# A minibinder against a DUF3833 family protein

The target was a DUF3833 family protein from Sphingomonas gellani: MCLSPHHPGRRHRPTRRHRCFDPIQFFSGTTEGQARLKIMFRRGRAVQVRGVGRQDAEGTLILDQRVAQQGRPATMRQWRIRQVAPGRYAGRLSDAAGPVVGEAEGDRLHLAYAAKGGVRIDQWLVLSPDGRSARNHLAARKLGLVVARLDEVIRKVD

The starting binder, 66 residues long, was: DIEEEFEEFIELFLKEDEDDHIDMEDYQQMFEFFKKLPKSGDGDDPYEKFFDIFIIIDLLSHSIQF

Folding the sequences together gives this model.
Amino acid sequence: MCLSPHHPGRRHRPTRRHRCFDPIQFFSGTTEGQARLKIMFRRGRAVQVRGVGRQDAEGTLILDQRVAQQGRPATMRQWRIRQVAPGRYAGRLSDAAGPVVGEAEGDRLHLAYAAKGGVRIDQWLVLSPDGRSARNHLAARKLGLVVARLDEVIRKVD
Amino acid sequence: DIEEEFEEFIELFLKEDEDDHIDMEDYQQMFEFFKKLPKSGDGDDPYEKFFDIFIIIDLLSHSIQF
Repeated sequence: MCLSPHHPGRRHRPTRRHRCFDPIQFFSGTTEGQARLKIMFRRGRAVQVRGVGRQDAEGTLILDQRVAQQGRPATMRQWRIRQVAPGRYAGRLSDAAGPVVGEAEGDRLHLAYAAKGGVRIDQWLVLSPDGRSARNHLAARKLGLVVARLDEVIRKVD
Repeated sequence: DIEEEFEEFIELFLKEDEDDHIDMEDYQQMFEFFKKLPKSGDGDDPYEKFFDIFIIIDLLSHSIQF
């Protein structure tokens, strides 16, 4: 069930279903992302991400990602994400410096966490109408200044 | 002059090399950040936070953490 604002006295006319962003469902199986990374004062570079996600016995998403950026060796990282309330998620990312918090509303998902070096990461994902892809916008901030951005399209491949 | 001071700091940290790419949007955003930094004469290096930004840019350039 999606979390939507509810105003008392409002009349809701049911006309069609809205597709809700459930990251555990979306990232289960195989996903591929194509992205562009821009670090302040550096040339932009392409990034490719391939993810394989599964759920454990408690319903936690375990997502392994291979991240390949132009001109650099590929790296691996792992997310662990569980639902803790309707539209609320908590977890870990192997190269984060603190916990991951997620909030979903409708077709949108916000993820936030601390990275190393005092950097804060925010990701805003928007699910496509068919539920088979998502766009992701990421900002990395140090001391309030955005020092890097990434724009990504993620597709389910199975 | 705050503009001259900023230009001197930028020249210290950004040299022409293979990875550097100075565009006007980044320059302007950094200048706005620089203008907001406290610059009192109390004891500590008043530009410590400015220096930390360039350390992070170097760190991010050598590994992706996001």

At the site, a target loop presented the greasy Met40 and Phe41 beside the positively charged Arg42 and Arg43. Leu143, Leu145 and Val147 formed a hydrophobic patch on the target, while Leu37 and Leu138 met the binder's tail. Structures and outcomes alike were computed, with effects judged by comparing predicted interfaces, and nothing was measured.

## Around the target's Phe41 loop

The first trial changed the binder's isoleucine 10 to leucine and glutamate 32 to asparagine, and the prediction placed it level with the starting design. Leu10 rested on the target's Phe41, which isoleucine had only grazed, for no evident gain. Position 32 made no lasting contact either way.

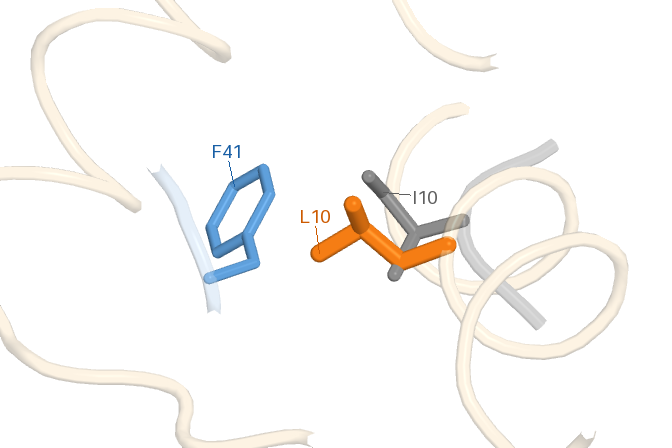
Isoleucine 10 to leucine beside Phe41, with the old side chain gray, the new one orange and the target's residues blue. Throughout, dashed lines are the polar contacts of just the one model drawn; the text follows the consensus of the predictions, so the two can differ.

With aspartate 20 to alanine, histidine 21 to glutamate and isoleucine 64 to alanine, predicted binding improved. Glu21 kept histidine's backbone hydrogen bond to the target's Phe41 and added a salt bridge to Arg43, a plausible benefit on this basic loop. The binder's Asp20 and Asp58 lost their salt bridges to the target's Arg42, but Asp17 formed one. Position 64 moved from the target's Gln69 to Thr75. All three substitutions were carried forward as the current lead.

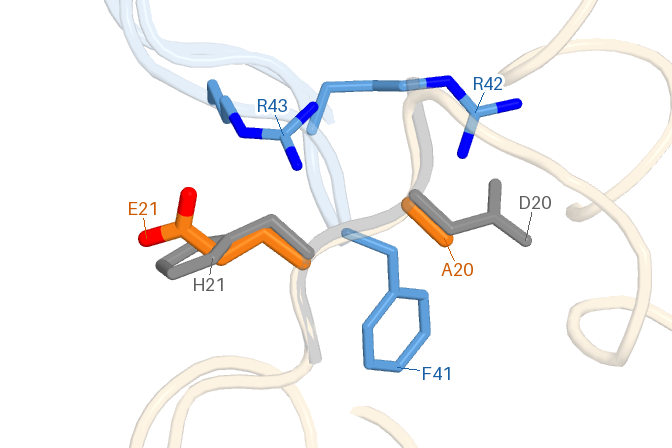
Histidine 21 to glutamate and aspartate 20 to alanine, with the target's Phe41, Arg42 and Arg43.

Leucine 14 to phenylalanine, tyrosine 27 to methionine and phenylalanine 66 to isoleucine together seemed to do little in the model. Phe14 reached the target's Arg42 as well as Phe41, while position 27 still only brushed Phe41. Ile66 kept the target's Leu37 and Leu138, gained Leu150, and lost Ala140, Ala148 and a backbone bond to Arg77.

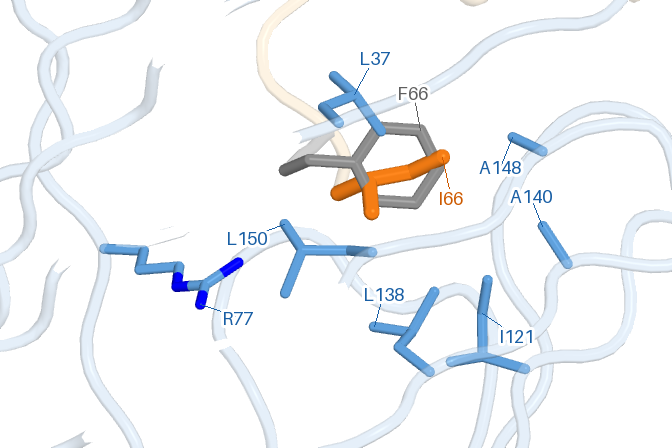
Phenylalanine 66 to isoleucine, with target residues including Leu37, Leu138 and Leu150.

Relative to the current lead, methionine 30 to glutamate with aspartate 58 to asparagine was predicted to strongly disfavor the complex. Met30 had spanned the target's Met40, Phe41 and Leu145. Glutamate hydrogen-bonded to the Phe41 backbone but lost Leu145, and the binder shifted, although Asn58 bonded to the target's Arg42. Putting a charge among greasy side chains was the likelier cost.

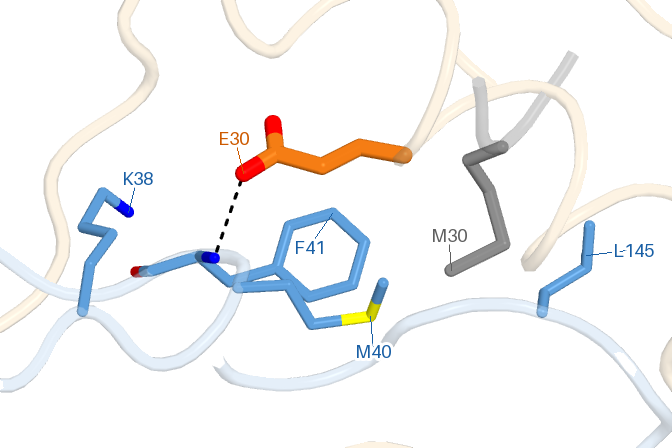
Methionine 30 to glutamate, with the target's Lys38, Met40, Phe41 and Leu145.

The model suggested that isoleucine 22 to tyrosine with lysine 36 to arginine left affinity higher than before. The substituted residues' own contacts did not explain it: Tyr22 had less contact with the target's Phe41 than isoleucine had, and position 36 had no steady partner. Around that ring, the binder's Phe13 and Tyr27 replaced Leu14 and Phe54, so the gain may have been indirect. This design became the current lead.

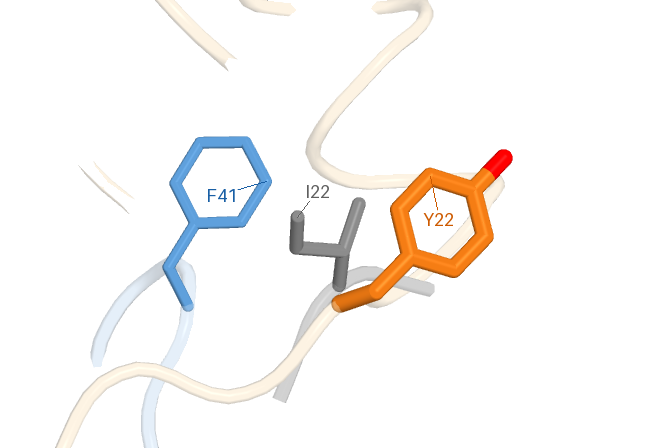
Isoleucine 22 to tyrosine beside the target's Phe41.

## The third helix, the tail and their neighbors

For the variant with isoleucine 10 to leucine and serine 61 to alanine, predicted binding strength shrank. Position 10 stayed on the target's Phe41. Lacking a hydroxyl, Ala61 could only lean against the target's Arg42, where serine had made a hydrogen bond, though its backbone bonds to Arg45 and Arg72 survived. The pair did not reveal which substitution was responsible.

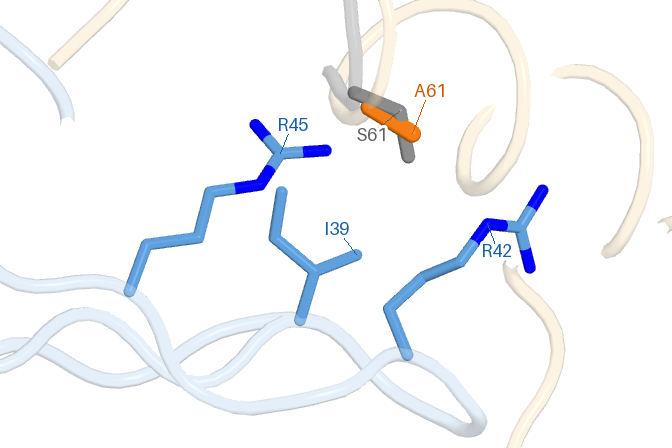
Serine 61 to alanine, with the target's Ile39, Arg42 and Arg45.

Aspartate 19 to lysine, leucine 60 to tyrosine and serine 63 to glycine came out far below the current lead in the prediction. No reliable bound arrangement emerged, so there were no new contacts to read. Previously, Asp19 had lain against the target's Arg42, Leu60 against Val147, and the Ser63 backbone had bonded to Gln69 and Arg72. Charge repulsion, extra bulk or a looser tail could each have contributed.

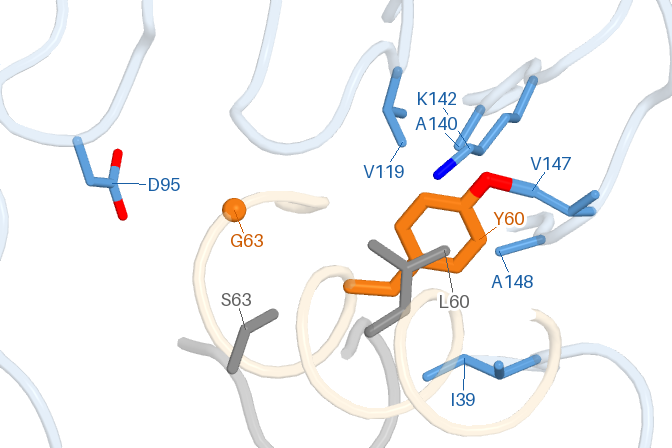
Leucine 60 to tyrosine and serine 63 to glycine, with target residues including Asp95, Val119 and Val147.

With methionine 30 to alanine, leucine 60 to tyrosine and phenylalanine 66 to isoleucine, modelled binding deteriorated sharply. Ala30 reached only the target's Phe41, and Ile66 only Leu37. Tyr60 left the target's Val147 for Val119 and a hydrogen bond to the Lys116 backbone. Hydrophobic packing had thinned in several places, which probably outweighed the new bond.

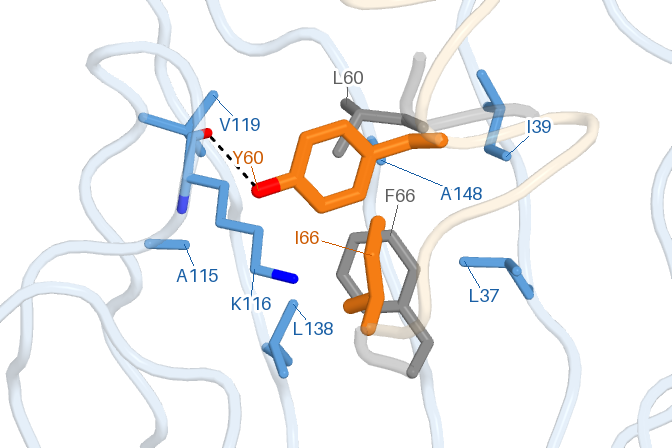
Phenylalanine 66 to isoleucine and leucine 60 to tyrosine, with target residues including Leu37, Lys116 and Val119.

Aspartate 17 to glutamate with alanine 64 to tyrosine seemed to hurt predicted binding. Glu17 preserved the salt bridge to the target's Arg42. Tyr64 exchanged the target's Thr75 for Ala115 and a backbone bond to Arg72, while the binder's Phe66 lost the target's Ala148. The larger ring may have unsettled the tail.

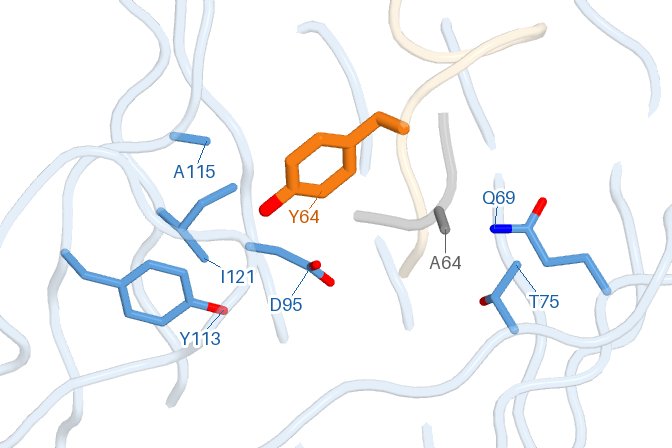
Alanine 64 to tyrosine, with target residues including Gln69, Thr75 and Ala115.

Leucine 60 to tyrosine with serine 61 to alanine appeared to disfavor the modelled complex. Tyr60 again abandoned the target's Val147 for Lys116 and Val119, and Ala61 lost the hydrogen bond to Arg42. Every variant with Tyr60 had fallen behind, hinting that leucine suited the valine better, although tyrosine was never tried alone.

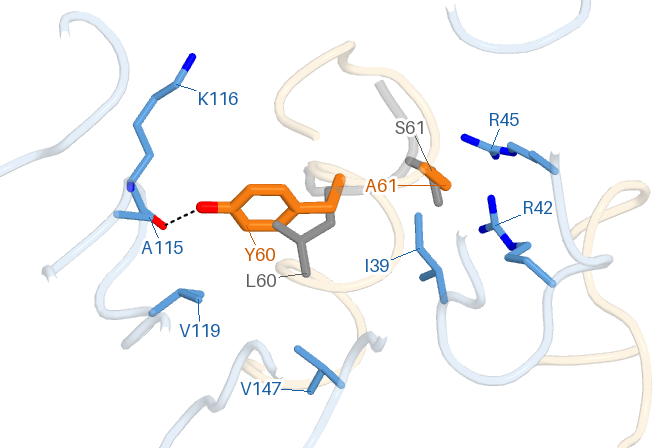
Serine 61 to alanine and leucine 60 to tyrosine, with target residues including Arg42, Lys116 and Val147.

## The hydrophobic patch and the charged loop

The model suggested that leucine 14 to lysine with phenylalanine 33 to leucine left affinity much lower. Position 14 lost only a glancing contact with the target's Phe41. Phe33 had covered the target's Leu143 and Leu145, whereas the smaller leucine reached only Leu145. Poorer coverage was a plausible cause, but the salt bridge from the binder's Glu21 to the target's Arg43 also vanished.

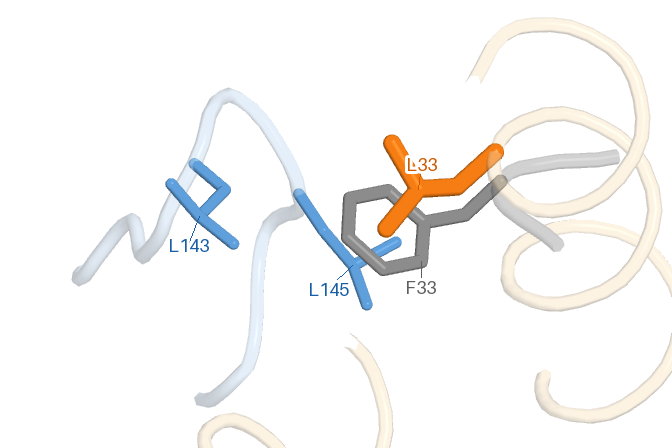
Phenylalanine 33 to leucine, with the target's Leu143 and Leu145.

For aspartate 19 to lysine, phenylalanine 31 to leucine and serine 40 to glutamate, the expected strength of binding fell. Binder positions 31 and 40 had no steady contact before or after. Lys19 lost aspartate's contact with the target's Arg42, as might happen between like charges, though effects within the binder could not be excluded.

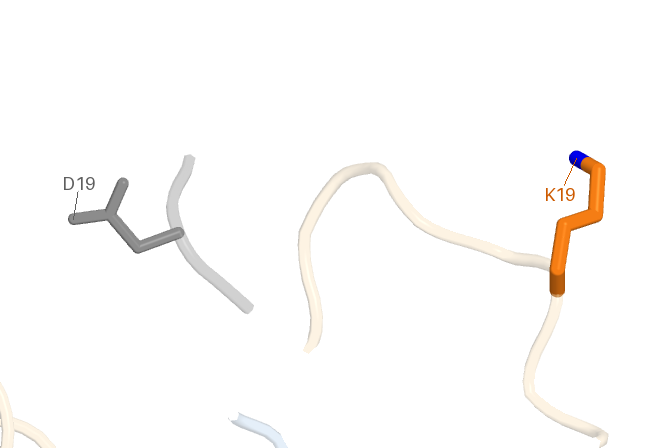
Aspartate 19 to lysine, with the old binder laid onto the new pose and no target residue close enough to draw.

Alanine 20 to isoleucine, tyrosine 22 to arginine and leucine 59 to phenylalanine placed below the current lead in the prediction. Ile20 settled against the target's Arg42, but Arg22 lost tyrosine's light touch on Phe41, and Phe59 lost leucine's contact with Lys116. The binder's Asp17 and Glu21 both lost their salt bridges, which may have mattered more than the added packing.

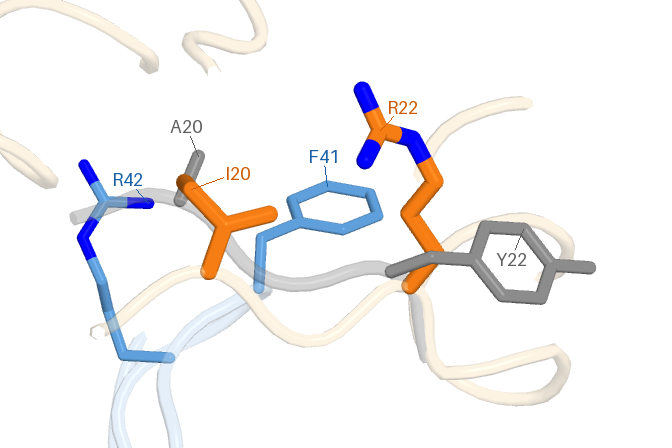
Alanine 20 to isoleucine and tyrosine 22 to arginine, with the target's Phe41 and Arg42.

With phenylalanine 13 to tyrosine and serine 61 to alanine, predicted binding held roughly steady. Tyr13 stayed on the target's Phe41 and hydrogen-bonded to Arg42 as well. Ala61 lost its own bond to that arginine and its backbone bond to Arg72. The changes may have offset each other, or both may have mattered little.

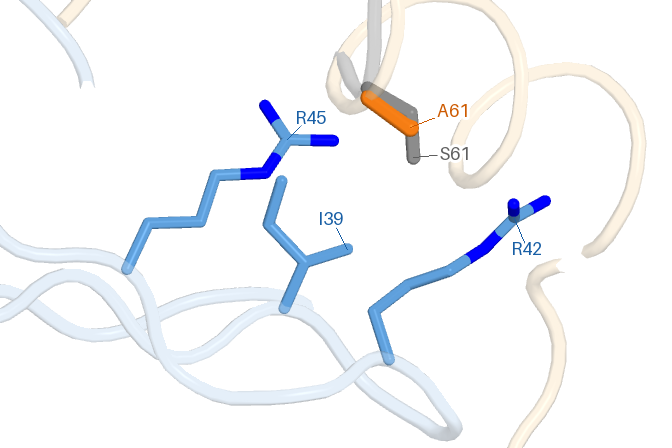
Serine 61 to alanine beside the target's Ile39, Arg42 and Arg45.

Glutamate 21 to aspartate with serine 63 to histidine seemed to hurt badly in the model. The shorter Asp21 kept the backbone bond to the target's Phe41 but lost the salt bridge to Arg43. His63 traded backbone bonds to the target's Gln69 and Arg72 for a bond to Asp95, and the binder shifted. Either substitution could have dislodged it.

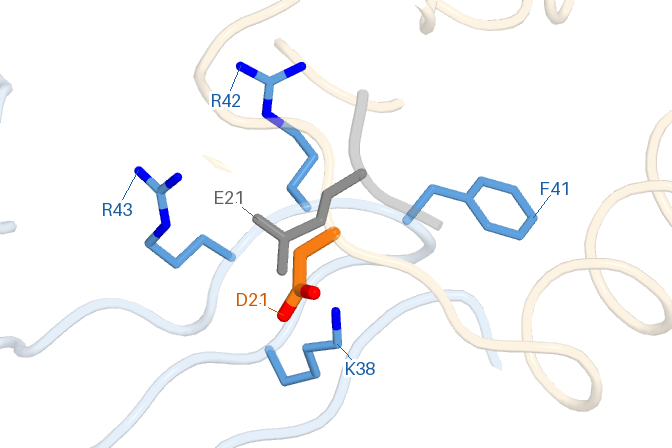
Glutamate 21 to aspartate, with the target's Lys38, Phe41, Arg42 and Arg43.

Aspartate 17 to glutamate, glutamate 21 to glutamine and aspartate 26 to leucine were predicted to strongly disfavor the complex, and no trustworthy pose was found. The original acids had paired with the target's Arg42, Arg43 and Lys38, respectively, and Asp26 had also bonded to the Phe41 backbone. Removing the charges at 21 and 26 probably stripped away much of the hold on this loop.

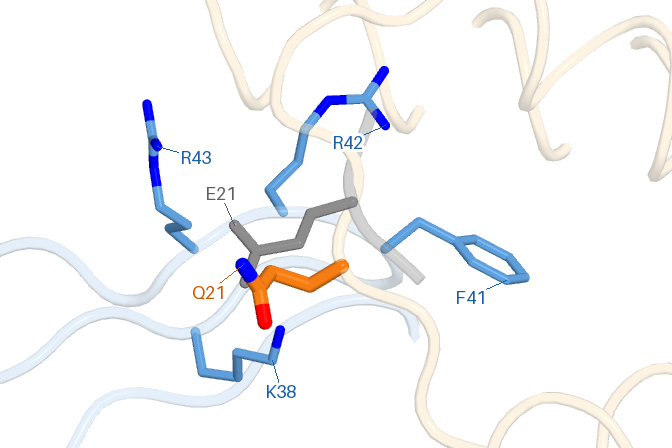
Glutamate 21 to glutamine, with the target's Lys38, Phe41, Arg42 and Arg43.

## Along the third helix and tail

The model suggested that serine 61 to alanine with phenylalanine 66 to isoleucine left affinity about where it was. Ala61 retained its backbone bonds to the target's Arg45 and Arg72, so the hydroxyl looked dispensable here. Ile66 held the target's Leu37 and Leu138, swapping Ala140 and Ala148 for Leu150. That surface apparently did not require an aromatic ring.

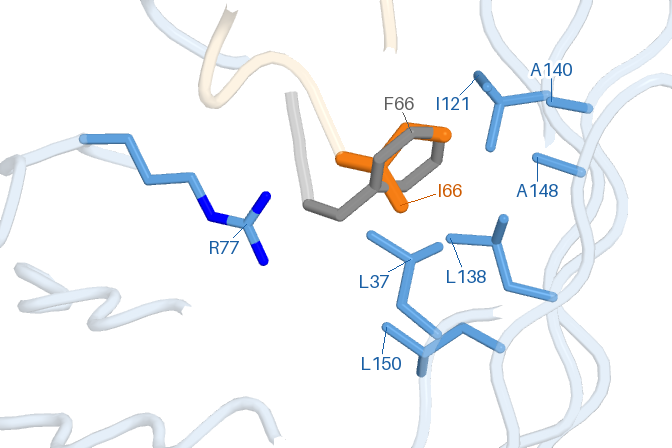
Phenylalanine 66 to isoleucine among target residues including Leu37, Leu138 and Ala148.

For aspartate 19 to glutamate with isoleucine 53 to serine, predicted binding strength shrank greatly. Glu19 gained salt bridges to the target's Arg42, Arg45 and Arg72. However, Ile53 had lain against the target's Lys142, Leu145 and Val147, and the small, polar serine merely skimmed Lys142. The binder shifted, and its Lys49 and Ile56 lost contacts too. The new charge pairs apparently could not replace that hydrophobic packing.

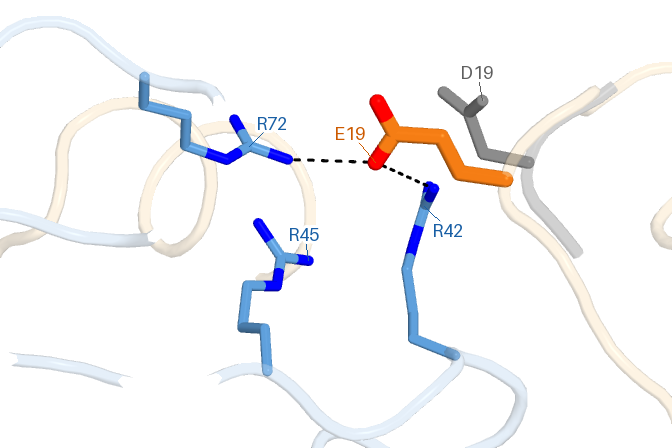
Aspartate 19 to glutamate, with the target's Arg42, Arg45 and Arg72.

Isoleucine 56 to valine with serine 61 to alanine came out level with the current lead in the prediction. The shorter Val56 lost the target's Gly117 but kept Val119 and Lys142, and Ala61 again preserved its backbone bonds. A modest trim seemed tolerable at this position.

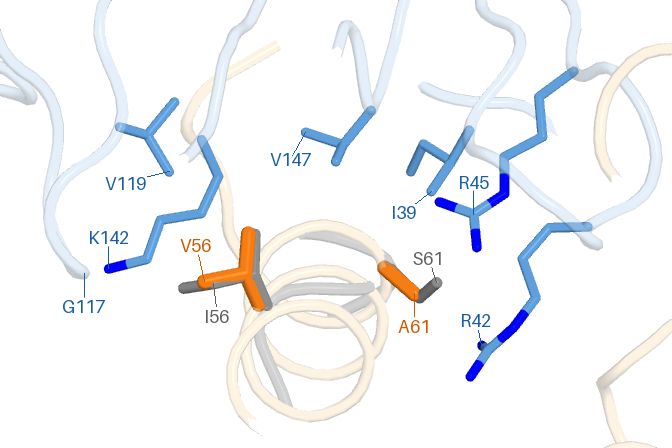
Isoleucine 56 to valine and serine 61 to alanine, with target residues including Arg42, Val119 and Lys142.

## The whole interface

The best design overall came from the fifth trial: DIEEEFEEFIELFLKEDEDAEYDMEDYQQMFEFFKRLPKSGDGDDPYEKFFDIFIIIDLLSHSAQF

It carried aspartate 20 to alanine, histidine 21 to glutamate, isoleucine 22 to tyrosine, lysine 36 to arginine and isoleucine 64 to alanine. Its interface was predicted with confidence and ranked above the start, though no single substitution could be given the credit.

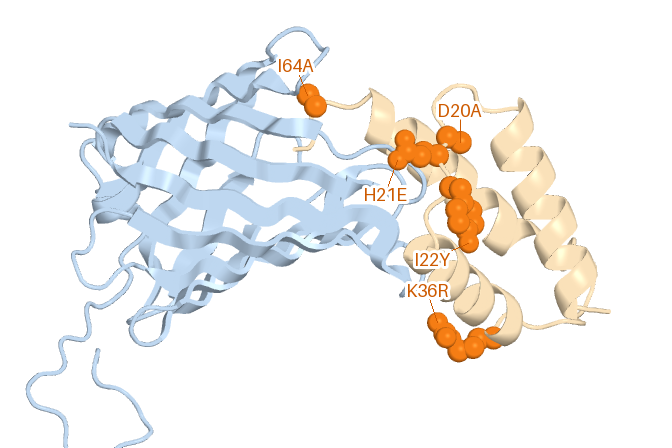
The whole final complex, with the target pale blue, the binder pale orange and the side chains that differ from the start as orange spheres.

The predictions favored sizeable hydrophobic side chains at binder positions 30, 33, 53 and 60, covering the target's Met40, Phe41, Leu143, Leu145 and Val147. They also favored acids along the target's basic loop, with the binder's Asp17 on Arg42, Glu21 on Arg43 and Asp26 on Lys38. In the tail, the preferred designs had a small residue at 64, Ser63 bonding through its backbone, and phenylalanine or isoleucine at 66 against the target's Leu37 and Leu138. Valine at 56 was tolerated, as was alanine at 61 in some combinations.

Because substitutions came in groups, the warnings remained inferences. The predictions argued against smaller or polar residues at binder positions 30, 33 and 53, tyrosine at 60 or 64, positive charges at 19 or 22, and shortening or neutralizing the acids that held the target's loop.